Interviewer: The target is an H-NS histone family protein from Thiohalocapsa marina, possibly just one domain of it, with this sequence: MELEHLSVDELRQRKLEMEQQQAEMDRLLAQKLRETRRDFVRELRDLIEARGYSVEEIGEQLAGRRRGGGGAQPSGKYYVDPQDPDNVYKRGPLPGWLKDKMRADGYDPDNKAQRDDYKASHLTLVEG

The starting design is a 93-residue minibinder: SEEEEEIEEIEILIVLVIIELLDLKKNADKISIEELKEKLKKIVEFIAENLKGFDVNVKDWIEEIDEYKDPEEVKDFIESLMNELAKFFNELQ

In silico complex, binder last:
Amino acid sequence: MELEHLSVDELRQRKLEMEQQQAEMDRLLAQKLRETRRDFVRELRDLIEARGYSVEEIGEQLAGRRRGGGGAQPSGKYYVDPQDPDNVYKRGPLPGWLKDKMRADGYDPDNKAQRDDYKASHLTLVEG
Amino acid sequence: SEEEEEIEEIEILIVLVIIELLDLKKNADKISIEELKEKLKKIVEFIAENLKGFDVNVKDWIEEIDEYKDPEEVKDFIESLMNELAKFFNELQ
């Protein structure tokens, strides 16, 4: 009920404060795990498993570059490098291979309009 | 050494971020798109503030997330982000 009495601005501020507190706790947890180096692997395993994941799952996520050659084929449209079919991109943070190709072709990967132009002109669009 | 300890701390933070991203992806269809986007933006801000050396274009990423209208688009961003975090993790070796 207390939250129902807050204005939109107050709710946003309260949410930001809670998220900041969680972020600081995560940073402190990482520091404390590092400080107990002898127990590092065991504690990290315990943390992973306490959240419902296996060490194997997390390890595969961390090792997963080129796993499945572009992974599961996404539904909908995505872009493929015509020079290397293992290089696929749908959206989100630009992968290194795409940044490298853009820079080699004189495009700025930090510029949204240039990213959009590069995708349309230099990559192959695949539609579901 | 101090450098090795800092690298190990960053490695732990990457694992924690991956776990948070996996949780968010798992729950993406169970919360509103607005809440999903807000949670992802907070993770992006955490990454930018705490993962020294990781290439983060915060402004562009926040703008892209804000434009999404479908949870599937947010899940795609999460997957791409986890892939780049995995690359960064492996470069710290």

How does it sit on the target?

Designer: Every structure here, and every gain, loss or lack of change, is a computational estimate rather than a measurement. The binder's helix 1 lies along a helical part of the target. Binder I12, V15 and I19 cover a nonpolar strip that includes target F40, L44 and I48, while binder E20 and D23 pair with target R51.

Helices 3 and 4 meet a target loop, where binder W61, F77 and L81 gather around target P93 and binder D76 forms salt bridges with target K90 and R91. Farther along helix 4, binder A86 and F89 rest against target L62.

Interviewer: What happens with E64Q and E73M together?

Designer: Predicted stability stays about the same, so the starting design remains the baseline, the best design so far. In helix 3, Q64 keeps the glutamate's hydrogen bond to the backbone of target G92. In helix 4, M73 lies against target R91 as E73 does. Neither contact seems to require a negative charge.

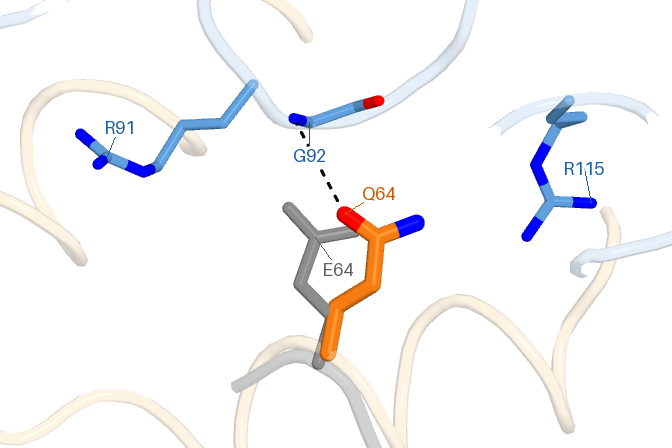
E64Q near target R91, G92 and R115, with the old side chain in gray, the new one in orange and target residues in blue. The close-ups each come from a single predicted structure, whose polar contacts are dashed; the discussion ignores those that don't recur across predictions.

Interviewer: And E20D, in helix 1?

Designer: That edit is predicted to stabilize the complex, and it enters the baseline. E20 forms a salt bridge with target R51 but also sits close to target D26, another negative charge. Aspartate is one methylene shorter, and it keeps the bridge without that close approach. Relief of repulsion is a plausible reason for the gain.

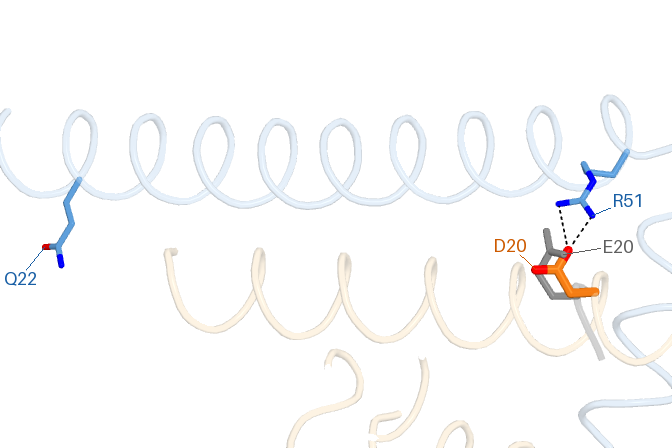
Binder edit E20D with target Q22 and R51.

Interviewer: How does the pair D60E and D76A fare?

Designer: It is predicted to destabilize the complex severely and is dropped. E60, in helix 3, preserves the salt bridge to target R115. A76, in helix 4, still touches target R91 but has no charge to pair with it or with K90. Binder S80 gains a hydrogen bond to the backbone of target P93, while binder E84 loses contact with target P95. The missing salt bridges are the likeliest cause, though this variant cannot separate the edits.

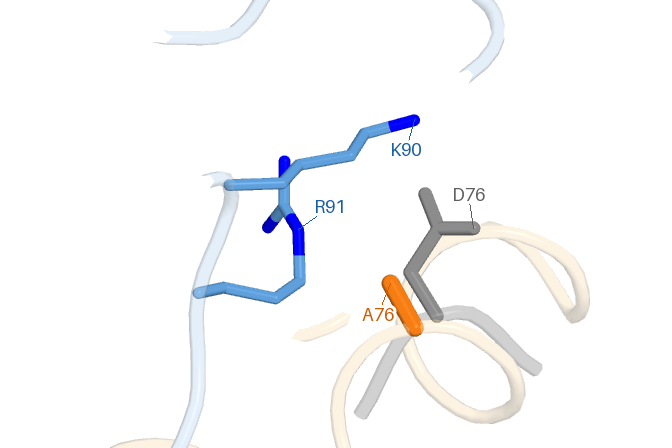
Binder edit D76A with target K90 and R91.

Interviewer: What about L81K, in helix 4?

Designer: A large destabilization is predicted, so the baseline keeps leucine. L81 rests on the nonpolar ring of target P93. With lysine, the binder has no reliably predicted placement, so I can't describe new contacts. Burying a charge in this nonpolar cluster would probably be costly.

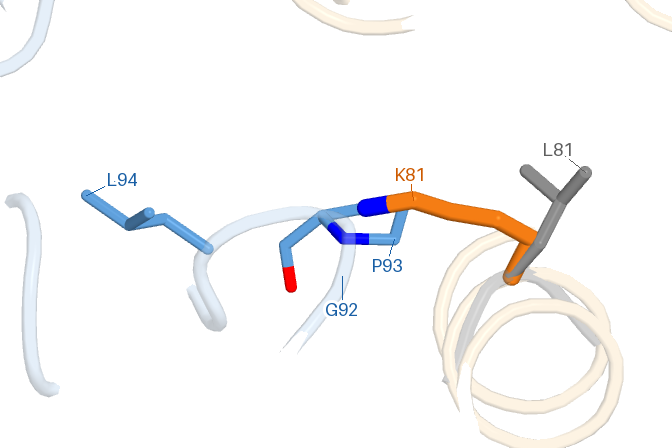
Binder edit L81K, overlaid on the baseline's pose, with target G92, P93 and L94.

Interviewer: What do E8Q and L16E do in helix 1?

Designer: Together they are predicted to stabilize the complex, and both join E20D in the baseline. Going into this variant, E8 lies against target F40 and L16 has no consistent partner, both differing from the starting model. Q8 keeps the F40 contact, E16 settles against target L47, and binder I12 gains contact with target E43.

A neutral amide may suit the aromatic ring better than a charge does, and glutamate can lay its methylenes against leucine while its tip stays in water. Either edit, or both, could be responsible.

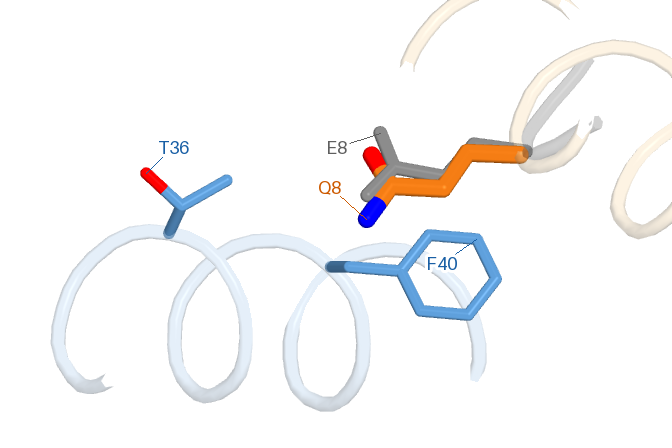
Binder edit E8Q with target T36 and F40.

Interviewer: How does E84D compare?

Designer: It is predicted to destabilize the complex and isn't kept. E84, in helix 4, packs against target P95, whereas D84 only grazes P93, L94 and P95. The charge is unchanged, so the loss probably comes from reach. The same shortening that helps at binder position 20 removes a contact here.

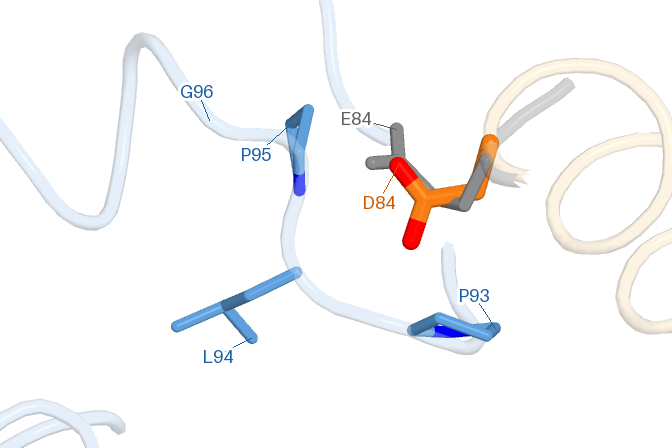
Binder edit E84D with target P93, L94, P95 and G96.

Interviewer: Suppose helix 4 takes F77Y and N83Y.

Designer: The predicted effect is destabilizing, and the baseline stands. Y77 covers target G92 and P93 just as phenylalanine does. N83 only brushes target Q61, while Y83 reaches target G64. The contacts don't explain the loss. A hydroxyl at position 77 could be awkward in nonpolar surroundings, but the bulk at 83 could also be responsible.

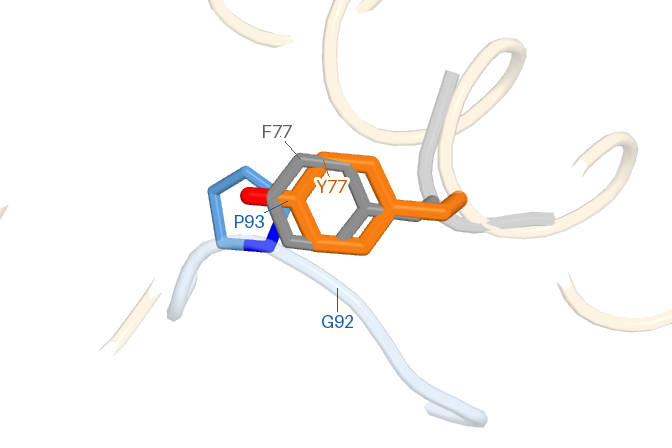
Binder edit F77Y with target G92 and P93.

Interviewer: And D76E with N83D, in the same helix?

Designer: Predicted stability is essentially unchanged, and neither edit is adopted. E76 retains the packing and salt bridges with target K90 and R91. D83 remains at the fringe of target Q61, and binder D60 adds packing against target R115. Position 76 seems to accept either length of acid, perhaps because lysine and arginine are flexible partners.

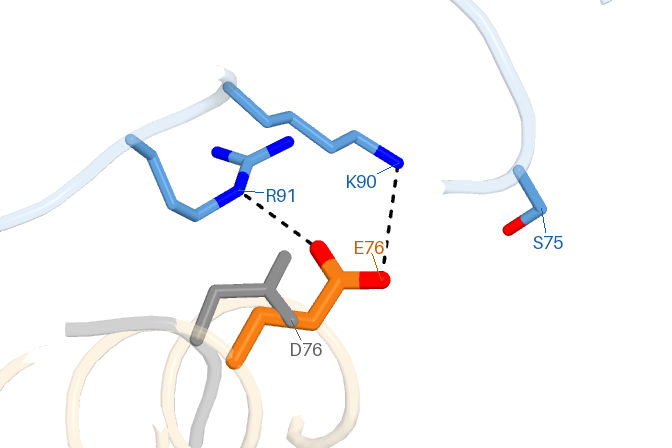
Binder edit D76E with target S75, K90 and R91.

Interviewer: What comes of combining W61K with F77Y?

Designer: This variant is predicted to destabilize the complex sharply and is set aside. K61, in helix 3, still touches target P93, and Y77 still meets G92 and P93. Binder E64 loses its hydrogen bond to the backbone of target G92. New contacts form between binder D55 and target R103, binder D60 and target R115, and binder E84 and target P93, but they evidently don't compensate.

Proline stacks well against aromatic rings, and lysine is a poor substitute for tryptophan's broad face. That may explain why this loss exceeds that of the earlier variant with F77Y, although neither edit is tested alone.

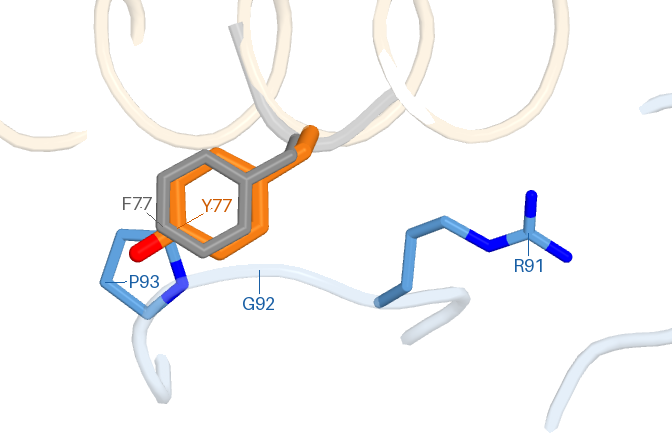
Binder edit F77Y with target R91, G92 and P93.

Interviewer: What about E79G and A86L, both in helix 4?

Designer: They are predicted to destabilize the complex greatly, so neither is kept. E79 hardly touches target Q61, and G79 has no lasting contact. L86 meets target L62 as alanine does, but its neighbors let go: binder M82 leaves target Q61, F89 leaves L62, and N90 loses its hydrogen bond to the L62 backbone. In helix 1, binder L22 gains contact with target Q61 and binder K26 pairs with target E57.

Leucine may be too bulky for this spot, or glycine may loosen the helix. The variant doesn't distinguish them.

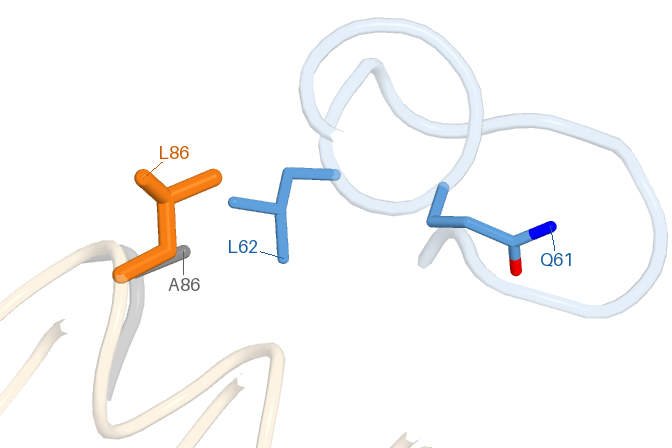
Binder edit A86L with target Q61 and L62.

Interviewer: And E45R with D70S?

Designer: The prediction is neutral, leaving the baseline as it is. Binder position 45 is in helix 2 and position 70 is in a loop. Neither has a persistent target contact before or after, which probably explains why changing their charges matters so little.

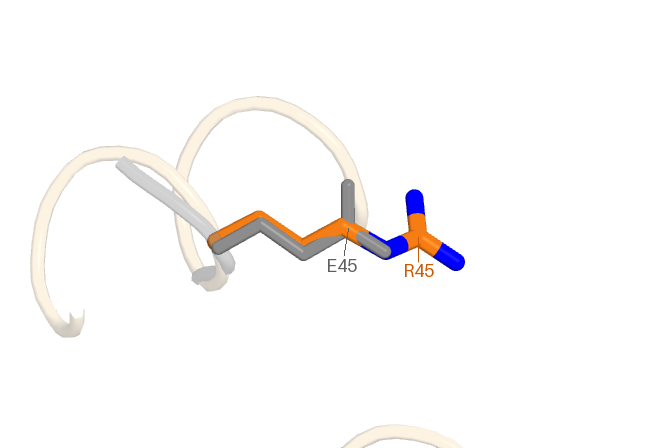
Binder edit E45R, with no target residue near enough to draw.

Interviewer: How do I12R and M82L turn out?

Designer: They leave predicted stability about where it is and aren't carried forward. I12, in helix 1, packs against target F40 and E43. R12 lies along F40 and L44 and forms a salt bridge with E43. In helix 4, L82 takes over methionine's contact with target Q61. Binder E11 also pairs with target R37, binder I18 meets target L62, and binder S80 meets target G92, all without a net benefit.

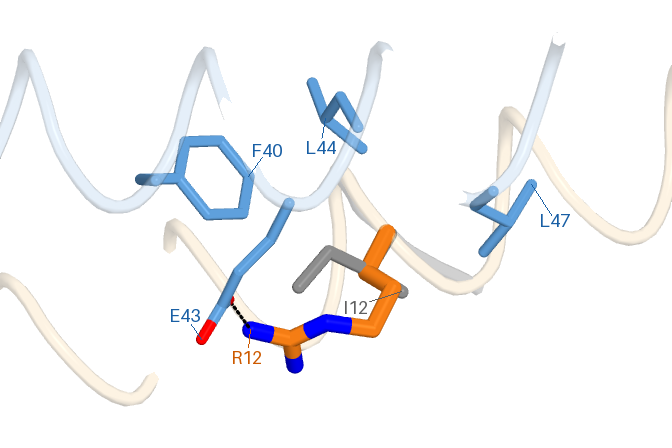
Binder edit I12R, from the variant with M82L, with target F40, E43, L44 and L47.

Interviewer: What does I12R do alone?

Designer: Again there is no appreciable predicted change, and I12 stays. The arginine lies against target F40, L44 and L47 and pairs with E43. Target R37 gains a salt bridge with binder E11 and a hydrogen bond with binder Q93. Arginine's long stem can apparently stand in for isoleucine, while the cost of pulling charged groups from water may offset the new pairings.

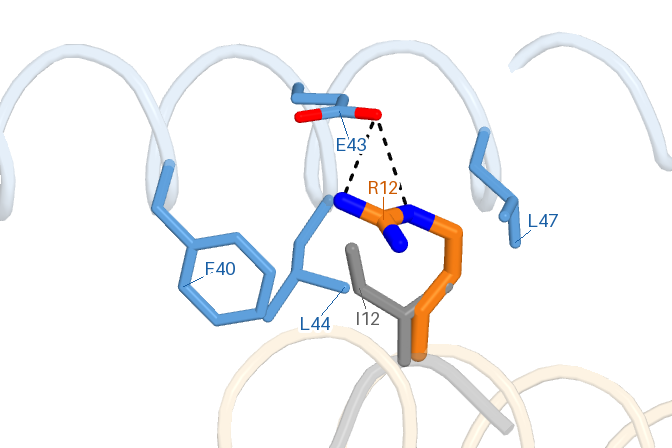
The single binder edit I12R with target F40, E43, L44 and L47.

Interviewer: What about E5K, near the start of helix 1?

Designer: It is predicted to make little difference, so it isn't adopted. E5 pairs with target R34 in the starting model, but in the baseline it has no stable partner, and neither does K5. The charge reversal seems to have little to disturb.

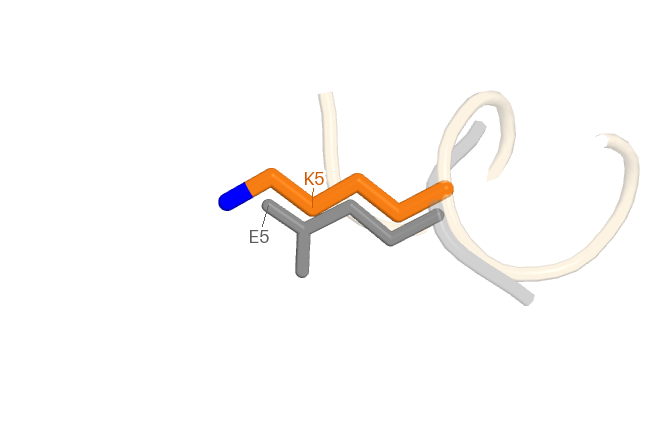
Binder edit E5K, with no target residue within drawing range.

Interviewer: And E4Y, next door?

Designer: The complex is predicted to be about as stable as before, and the baseline holds. E4 makes no regular contact with the target, while Y4 reaches target L33. That contact at the tip of the helix may be too exposed or mobile to count for much.

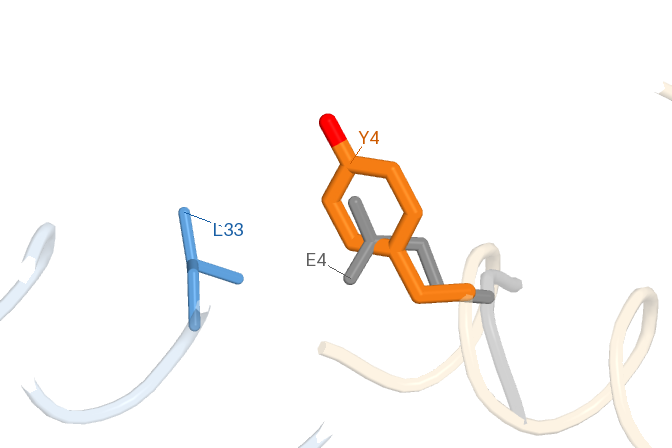
Binder edit E4Y with target L33.

Interviewer: What happens with D76N?

Designer: It is predicted to destabilize the complex strongly and is discarded. D76 packs against target K90 and R91 and forms salt bridges with them, whereas N76 merely skims K90. Asparagine is almost the same size as aspartate, so this single edit points to charge. That fits the large loss in the variant with alanine here and the neutral result in the one with glutamate.

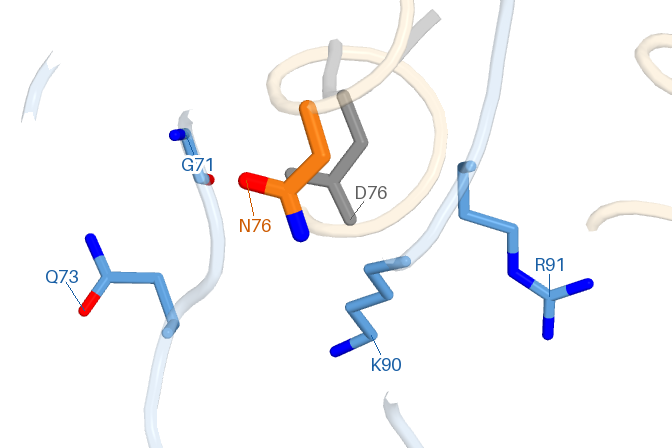
Binder edit D76N with target G71, Q73, K90 and R91.

Interviewer: Which design comes out best overall?

Designer: The one carrying E8Q, L16E and E20D. It is predicted to form a more stable complex than the starting design, with a confidently modelled interface. Its sequence is: SEEEEEIQEIEILIVEVIIDLLDLKKNADKISIEELKEKLKKIVEFIAENLKGFDVNVKDWIEEIDEYKDPEEVKDFIESLMNELAKFFNELQ

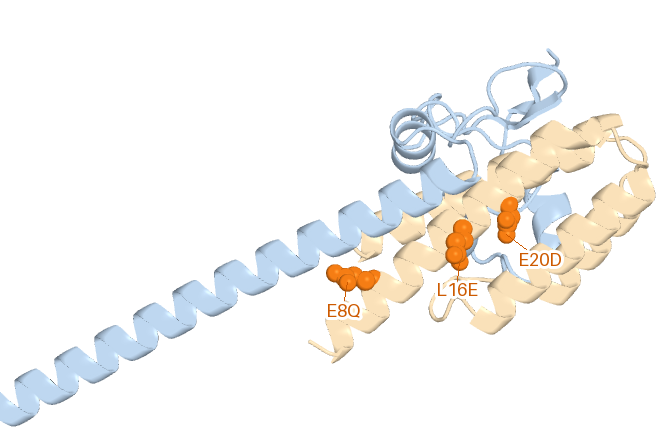
The whole final complex, with the target in pale blue, the binder in pale orange and side chains that differ from the start as orange spheres.

Interviewer: What does this target want from a binder?

Designer: At the target's loop, the predictions favor an acid at binder position 76 facing K90 and R91, leucine at 81 against P93, and glutamate's reach at 84 toward P95. They also favor keeping binder W61 and F77 around the proline, and A86 beside target L62 with E79 left in place, though that evidence comes from paired edits.

Along helix 1, the favored design covers target F40, L44, L47 and I48 with binder I12, V15 and I19, supported by Q8 and E16 as a pair. Position 12 also tolerates arginine. The short acid D20 joins D23 in pairing with target R51.

The predictions argue against neutralizing position 76, putting lysine beside target P93 or shortening E84. Charge changes away from the interface and extra contacts at its edge bring no predicted gain.